Designing a minibinder against a Clostridiaceae DUF1871 family protein

The target is a small DUF1871 family protein from Clostridiaceae.

Target sequence: MREILDFNTVKKHIDEWDPIDLLAFCPNDEYDGESRMIVDSFHKENDLGKLIYNIFRESFGESTFRKSLEECNQVAQKIMKSIKDLKYKIR

The binder is a helical minibinder of 89 residues.

Starting design: PRIFQEVQAMVQEFKRAARLVPDMSAGELRELRGRALADYESMRAKIRRLAAEARGDPALYAYYLPAERYLDIDTGKLINRIDRQLAAQ

Modelled complex:
């Protein structure tokens, strides 16, 4: 299956979001596993916000990952906008 | 300090193990779970001892709190992954 999402774009937004509040103290690769899972699992028919939500809940557990589905949808919108903007620049 | 590098190395081992979890038997999963918790407890005790020794240096003391949090979080990720796999069998 062709990758729809650029890994570096996903990583950028996930790391900026820092939903567990770890990156001030942890290596910059802390969320790379989750970002790779997002890229590998996303298909054009998926809901990206729901995918992010499920991946983080599964990885960190509900007691640790406290962000809402709505917040994940906002992150998803930022990712999709960045992907769209990148395609415009390449045109 | 070296402790953050040690925690990082342990966490990387946990992340490698997590990638193997889908292919592990229940016995292998329980063994991994026990080893991971033992390693976690040993490292946490070391962090807490170093933090106690650093009480006279607030900047150094404050450094150890994030190391323990990082260890706690990423150990929990492995344990959660193992427990979900065991539940699925």
């Amino acid at each position: 299956m062709r990758e729809i999402l650029d890994f570096n774009t996903v990583k950028k937004h996930i790391d900026e979001w820092d939903p567990i509040d770890l990156l001030a103290f942890c290596p910059n690769d802390e969320y790379d596993g989750e970002s790779r899972m997002i890229v590998d699992s996303f298909h054009k028919e998926n809901d990206l916000g729901k995918l992010i939500y499920n991946i983080f809940r599964e990885s960190f557990g509900e007691s640790t990952f406290r962000k809402s589905l709505e917040e994940c949808n906002q992150v998803a919108q930022k990712i999709m906008k960045s992907i769209k903007d990148l395609k415009y620049k390449i045109r | 300090p070296r402790i953050f590098q040690e925690v990082q190395a342990m966490v990387q081992e946990f992340k490698r193990a997590a990638r193997l979890v889908p292919d592990m038997s229940a016995g292998e999963l329980r063994e991994l779970r026990g080893r991971a918790l033992a390693d976690y407890e040993s490292m946490r005790a070391k962090i807490r001892r170093l933090a106690a020794e650093a009480r006279g240096d607030p900047a150094l003391y404050a450094y150890y709190l994030p190391a323990e949090r990082y260890l706690d979080i990423d150990t929990g990720k492995l344990i959660n992954r193992i427990d979900r796999q065991l539940a699925a069998q």

The site on the target combines loop residues (Ile20, Leu22, Phe25, Cys26, Pro27, Asp29, Gly61 and Thr64) with helical ones (Glu30, Glu34, Met37, Glu58, Ser59 and Phe60). The starting design faces it with its first and third helices. Every structure and every verdict on binding here comes from computation, and none from experiment. Each candidate is made from the best design so far and compared with it, and all changes are to the binder.

The change p.Ala59Glu, when placed in the starting design, is predicted to leave binding to the target about where it was. Binder position 59, in the third helix, makes no steady contact with the target as either alanine or glutamate, which probably explains why the added charge matters little. Elsewhere, binder Arg69 settles against target Phe25 without apparent benefit. The change is not kept.

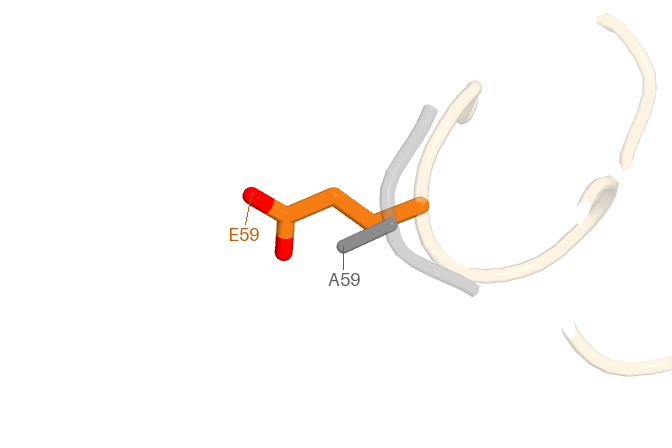
The p.Ala59Glu change, with the old side chain gray and the new one orange; target residues, blue in these close-ups, are too distant to be drawn here. Here and below, any dashes link polar atoms that lie close in one sampled model; the text follows the consensus of the predictions, so the two can differ.

With p.Gln12Trp, the predicted affinity of the binder for the target stays much the same. Binder Gln12, in the first helix, only grazes target Asp29, and tryptophan finds no lasting partner at all. A large ring presumably adds little unless it has a surface to lie against, and the starting design stands.

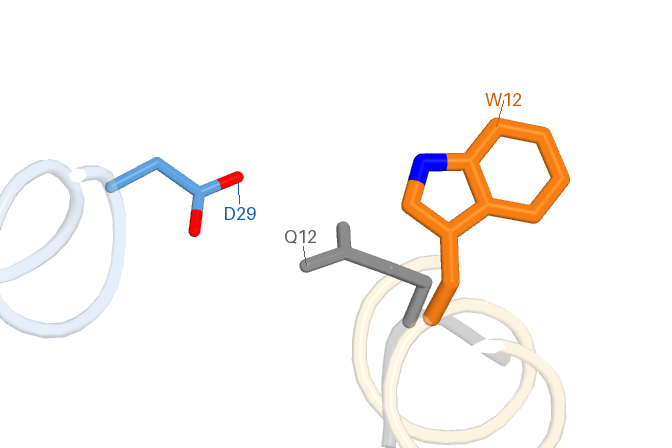
The p.Gln12Trp change beside target Asp29.

Provided p.Gln12Leu and p.Tyr70His are both present, the binder's hold on the target is expected to loosen. Leucine loses the faint contact with target Asp29. In the third helix, binder Tyr70 lies against target Cys26 and Pro27, whereas the smaller histidine reaches only Cys26. Since tryptophan at 12 is tolerated, the lost proline contact is the likelier cause, though this pair cannot establish that. Neither change is kept.

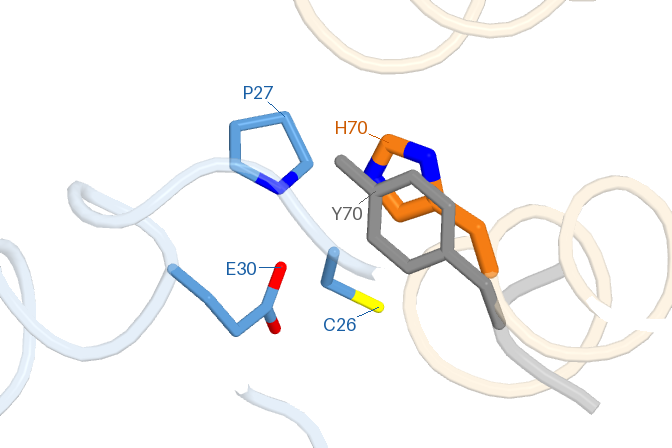
The p.Tyr70His change with target Cys26, Pro27 and Glu30.

If p.Phe4Tyr and p.Lys77Ala are tested together, the candidate should come out behind the best design so far in predicted binding. Binder Phe4, in the first helix, rests on target Phe25. Binder Lys77, in the third, forms salt bridges with target Glu30 and Glu34 and leans on Phe60, which is beyond the reach and chemistry of alanine. The candidate cannot be placed on the target with confidence, so its new contacts are unknown and the loss cannot be divided between the changes. Both are dropped.

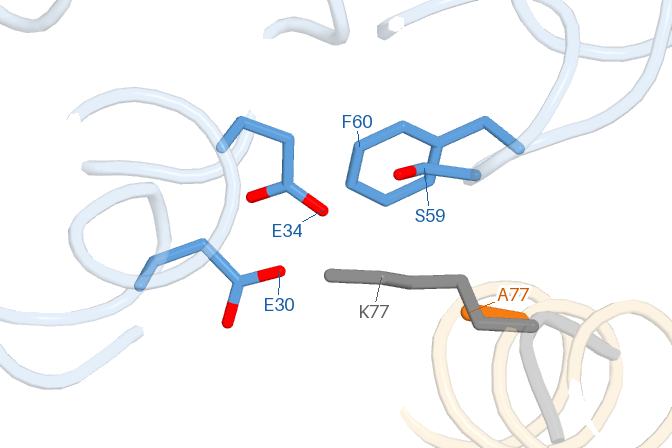
The p.Lys77Ala change with target Glu30, Glu34, Ser59 and Phe60.

Under p.Arg69Glu and p.Lys77Ala, the computed affinity of this binder moves sharply downward. Binder Arg69, in the third helix, donates a hydrogen bond to the backbone of target Ile20, a role that charged glutamate cannot fill. The pair also removes positive charge and adds negative charge opposite an acidic site, a plausible source of trouble. Again no reliable arrangement of the complex emerges, and the pair is discarded.

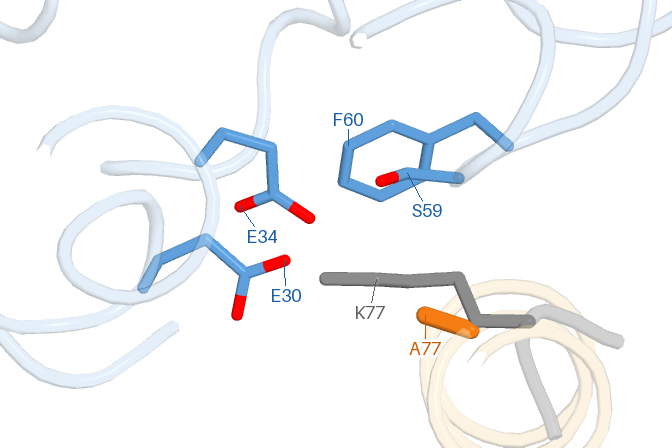
The p.Lys77Ala change from this pair, shown with target Glu30, Glu34, Ser59 and Phe60.

Placing p.Lys15Tyr in the best design so far shifts predicted binding unfavorably. From the first helix, binder Lys15 makes a salt bridge with target Glu30 and a hydrogen bond to its backbone. Tyrosine is uncharged and cannot replace the salt bridge. Its own contacts are uncertain because the modelled docking is unreliable, but the result suggests that this acidic edge prefers a flexible, positive side chain. Lys15 stays.

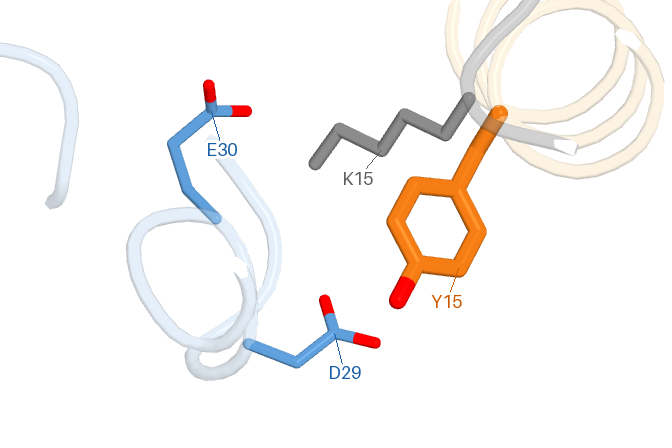
The p.Lys15Tyr change near target Asp29 and Glu30.

With p.Asn80Arg, the predicted affinity rises substantially. Binder Asn80, in the third helix, only skims the target stretch from Glu58 to Gly61. Arginine hydrogen bonds to the backbone of target Ser59 and Phe60 and lies against Phe60 and Gly61. Its length and its guanidinium group appear well suited to the carbonyls exposed where a helix gives way to a loop. Elsewhere, binder Arg69 gains contact with target Phe25, and binder Lys77 gains a hydrogen bond to the backbone of target Glu30. This candidate becomes the best design so far.

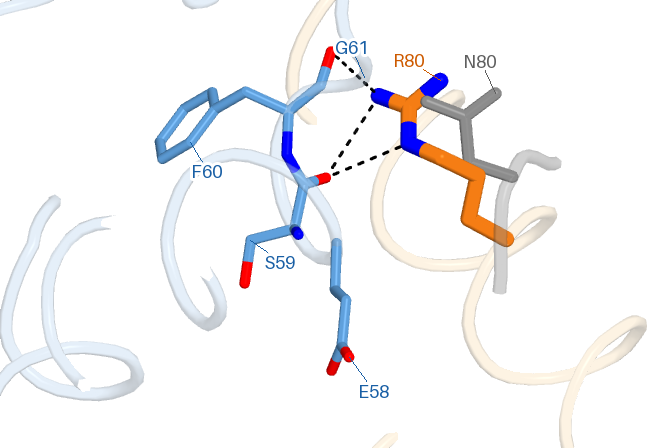
The p.Asn80Arg change with target Glu58, Ser59, Phe60 and Gly61.

When p.Ile73Val and p.Asp74Gln are both present, the binder's modelled hold loosens greatly. Locally, these third-helix changes look attractive. Valine keeps the contacts of isoleucine with target Leu22 and Phe60 and adds Ile20 and Thr64, while glutamine replaces a close approach of like charges with a hydrogen bond to target Glu30. However, binder Tyr70 trades target Pro27 for packing and hydrogen bonding with Glu30, binder Arg69 leaves target Phe25, and binder Lys77 loses its backbone hydrogen bond. That rearrangement may outweigh the local gains, though neither change can be blamed alone. Both are left out.

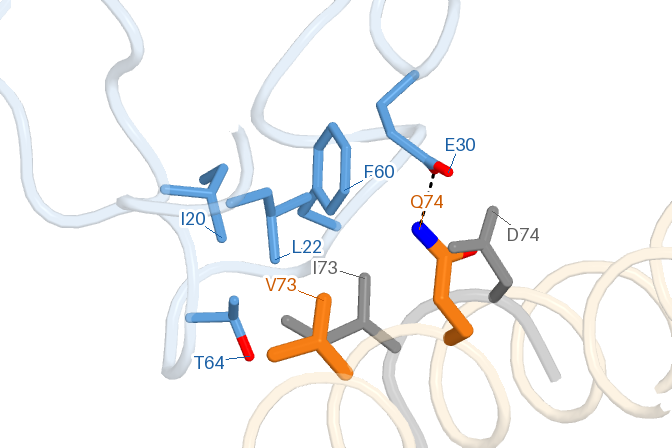
The p.Ile73Val and p.Asp74Gln changes with target Ile20, Leu22, Glu30, Phe60 and Thr64.

If p.Gln8Asp is tested, it should come out ahead of the best design so far in computed binding. Binder Gln8, in the first helix, sits against target Pro27, while the shorter aspartate hardly reaches it. Binder Arg69 also loses its hydrogen bond to the backbone of target Ile20. These contacts do not explain the gain. Asp8 is carried forward alongside Arg80.

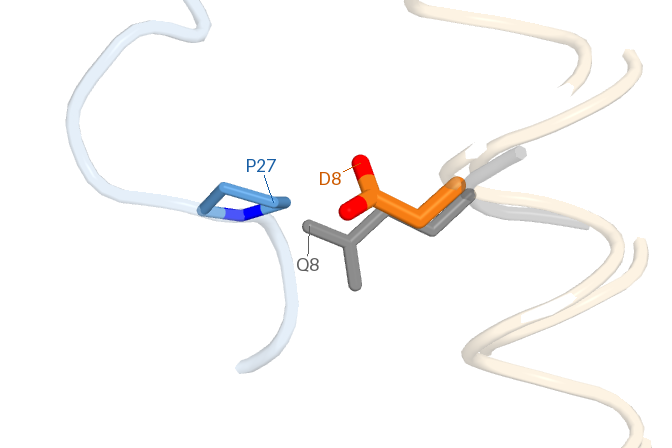
The p.Gln8Asp change next to target Pro27.

Under p.Asp74Lys, predicted affinity drops steeply. Binder Asp74 lies close to the similarly charged target Glu30, and lysine turns this into a salt bridge with some added packing. Binder Arg69 regains the backbone of target Ile20, and binder Ile73 reaches target Thr64. Yet binder Lys15 loses its own salt bridge with Glu30, binder Gln12 loses a hydrogen bond it has by now formed with target Asp29, and Arg69 comes off target Phe25. The new lysine seems to displace an established partner of Glu30, so Asp74 is retained.

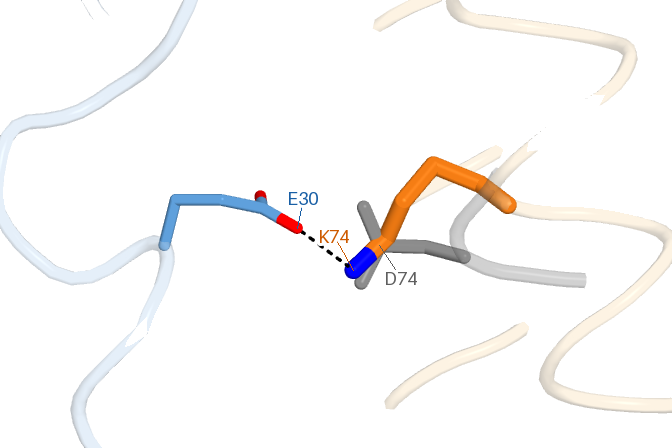
The p.Asp74Lys change facing target Glu30.

The change p.Asp8Thr, introduced into the best design so far, is computed to shift binding unfavorably. Like aspartate, threonine only brushes target Pro27. Binder Arg69 exchanges its contact with target Phe25 for the hydrogen bond to the Ile20 backbone. Aspartate thus outperforms both glutamine and threonine at this position, for reasons its direct contacts leave unclear, and it stays.

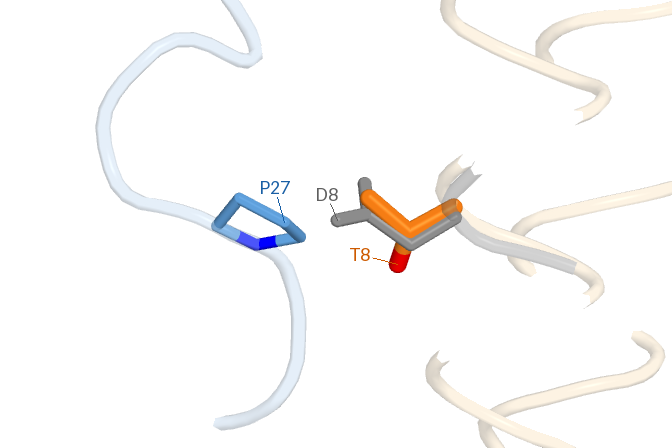
The p.Asp8Thr change next to target Pro27.

With p.Phe4Ile and p.Tyr70Phe, the expected affinity falls a long way. Binder Phe4 at this stage rests on target Pro27, whereas isoleucine makes only glancing contact with Phe25. Phenylalanine at 70 keeps target Cys26 but also lets go of Pro27. Binder Arg69 moves from target Phe25 to the backbone of Ile20 and Asp21, and binder Gln12 loses its hydrogen bond to target Asp29. Aromatic rings pack well against proline, so uncovering Pro27 is a reasonable explanation, although each change's share is unknown. The pair is not adopted.

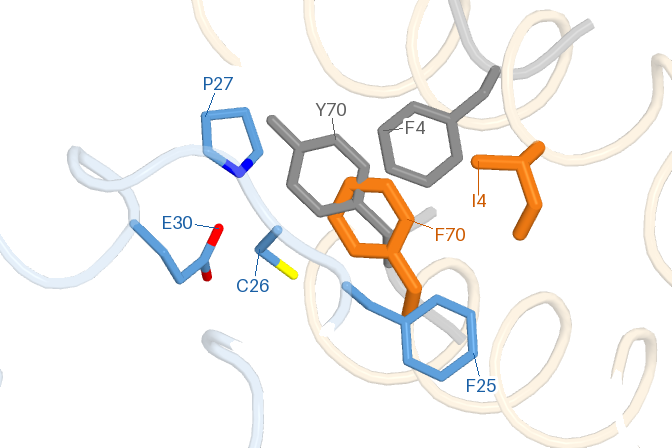
The p.Tyr70Phe and p.Phe4Ile changes with target Phe25, Cys26, Pro27 and Glu30.

Provided p.Phe4Thr is present, the binder's hold is predicted to loosen markedly. The small, polar threonine gives up target Pro27 and makes no steady contact in its place. Binder Gln12 again loses target Asp29, while binder Arg69 regains the target Ile20 backbone. This change isolates position 4 and suggests that a large hydrophobic ring helps seat the first helix on the target loop. Phe4 remains.

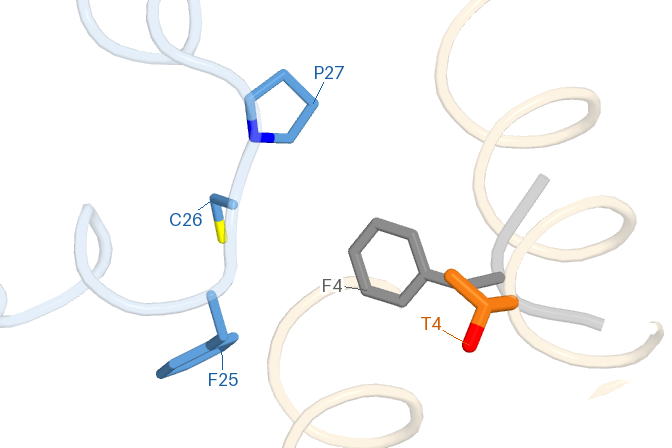
The p.Phe4Thr change with target Phe25, Cys26 and Pro27.

Tested together, p.Arg44Gln and p.Pro66Asn should come out ahead of the best design so far in modelled binding. Binder position 44, in the second helix, has no steady target contact before or after. Position 66, in the third helix, lies against target Phe25 as either proline or asparagine. Removing a proline could relax that helix, but the contacts reveal no cause and neither change is tested alone. Both are carried forward.

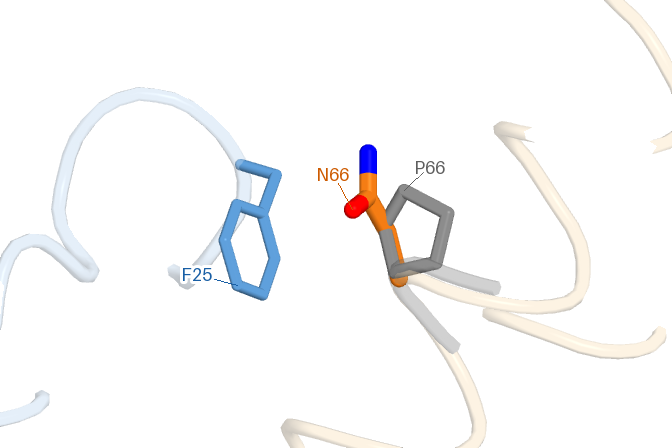
The p.Pro66Asn change against target Phe25.

Under p.Asp74His, the computed affinity moves far downward. Histidine removes the like-charge pairing and hydrogen bonds to target Glu30, and binder Arg69 gains hydrogen bonds to the backbone of target Ile20 and Asp21. Meanwhile, binder Lys15 loses its salt bridges with target Asp29 and Glu30, and binder Lys77 loses its hydrogen bond to the Glu30 backbone. Glutamine, lysine and histidine at 74 all engage Glu30 while one or both of these lysines lose a contact. Asp74 may therefore help hold the lysines in position, and it is kept.

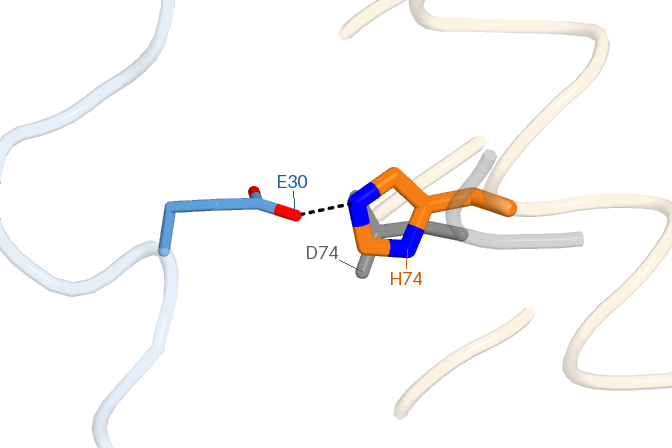
The p.Asp74His change facing target Glu30.

The changes p.Arg80Ala and p.Arg84Ala, when placed in the best design so far, shift expected binding unfavorably. Alanine at 80 gives up the backbone hydrogen bonds and packing along target Ser59 to Gly61, leaving only a faint contact with Glu58. Binder Arg84, further along the third helix, hydrogen bonds to the target Glu58 backbone in the starting design but by now merely grazes that residue, and alanine loses even this. Position 80 probably accounts for more of the loss, given the earlier gain from arginine there. Both arginines stay.

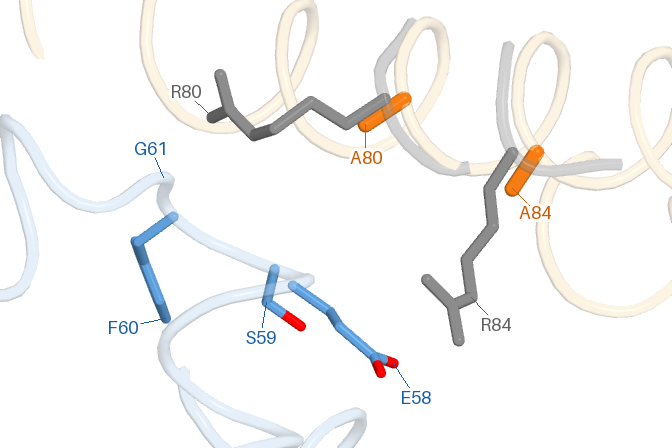
The p.Arg80Ala and p.Arg84Ala changes with target Glu58, Ser59, Phe60 and Gly61.

With p.Asn66Glu, the predicted affinity stays roughly where it was. Glutamate rests against target Phe25 just as asparagine and proline do, which suggests that this contact asks for no particular side-chain chemistry. With no clear gain, Asn66 is retained.

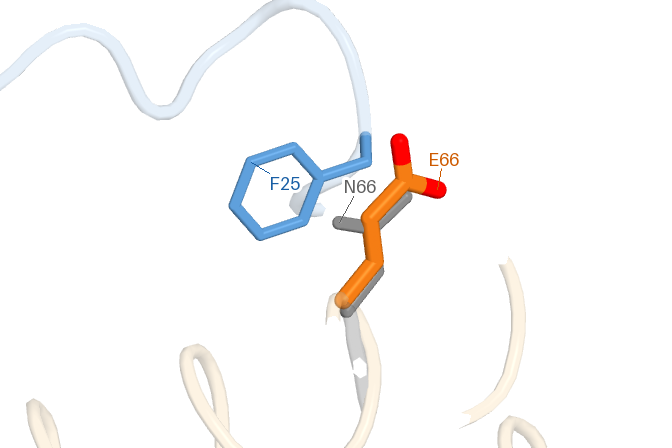
The p.Asn66Glu change against target Phe25.

Once p.Tyr70Gln is present, the binder's hold is expected to slacken considerably. Glutamine keeps target Cys26 but loses Pro27, and the return of binder Arg69 to the target Ile20 backbone does not compensate. Histidine and phenylalanine at 70, each tried with another change, lose the same proline contact. The full tyrosine side chain, hydroxyl included, may be needed to sit across both residues. Tyr70 stays.

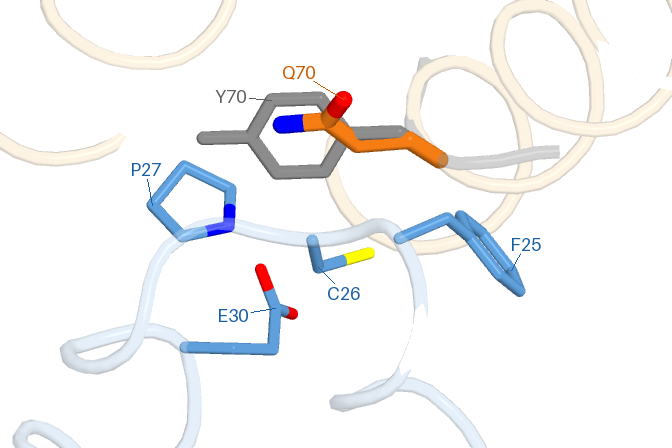
The p.Tyr70Gln change with target Phe25, Cys26, Pro27 and Glu30.

If p.Lys77Gln is tested, it should come out far behind the best design so far in predicted binding. Glutamine still leans on target Phe60 and hydrogen bonds to Glu34, but the salt bridges with Glu30 and Glu34 disappear, as does the hydrogen bond to the Glu30 backbone. Binder Lys15 also loses its salt bridge with target Asp29, while binder Arg69 regains the target Ile20 backbone. Positive charge appears to be what matters at 77, consistent with both candidates that carry alanine there. The change is not kept.

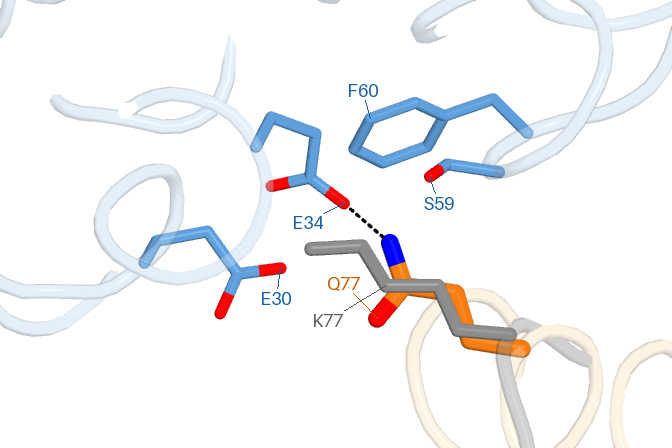
The p.Lys77Gln change with target Glu30, Glu34, Ser59 and Phe60.

The best design overall carries p.Gln8Asp, p.Arg44Gln, p.Pro66Asn and p.Asn80Arg. It is predicted to bind far better than the starting design, and its interface is modelled with confidence.

Final design: PRIFQEVDAMVQEFKRAARLVPDMSAGELRELRGRALADYESMQAKIRRLAAEARGDPALYAYYLNAERYLDIDTGKLIRRIDRQLAAQ

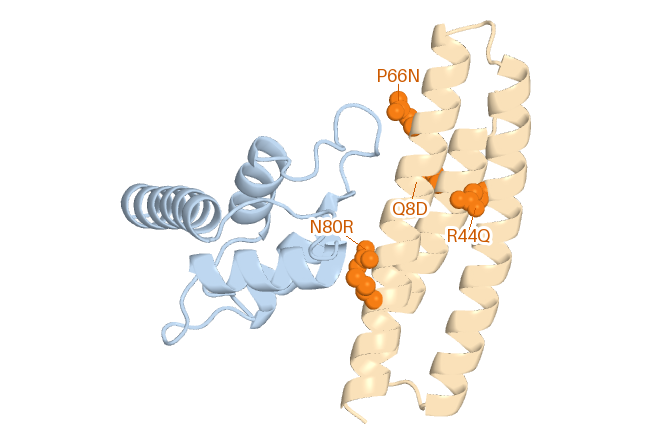
The whole final complex, with the target pale blue, the binder pale orange and the side chains that differ from the start as orange spheres.

For this target, the predictions favor positive charge at specific places: binder Lys15 against target Asp29 and Glu30, binder Lys77 between target Glu30 and Glu34, and binder Arg80 reaching the target backbone at Ser59 and Phe60. They also favor aromatic cover for the target loop from Phe25 to Pro27, supplied by binder Phe4 and Tyr70. Binder Ile73 provides a hydrophobic contact with target Leu22 and Phe60, and binder Arg69 lies against target Leu22 and Phe25, although neither is tested alone. Aspartate is preferred at binder position 8, asparagine and glutamate do about equally well at 66, and positions 12 and 59 tolerate the single changes tried.

The predictions argue against shrinking the aromatic side chains, neutralizing the lysines, or replacing binder Asp74 simply because it sits near target Glu30. They also give no reason to pursue the hydrogen bond from binder Arg69 to target Ile20, which returns in many candidates with weaker computed binding. A new contact is best judged together with the established contacts that it displaces.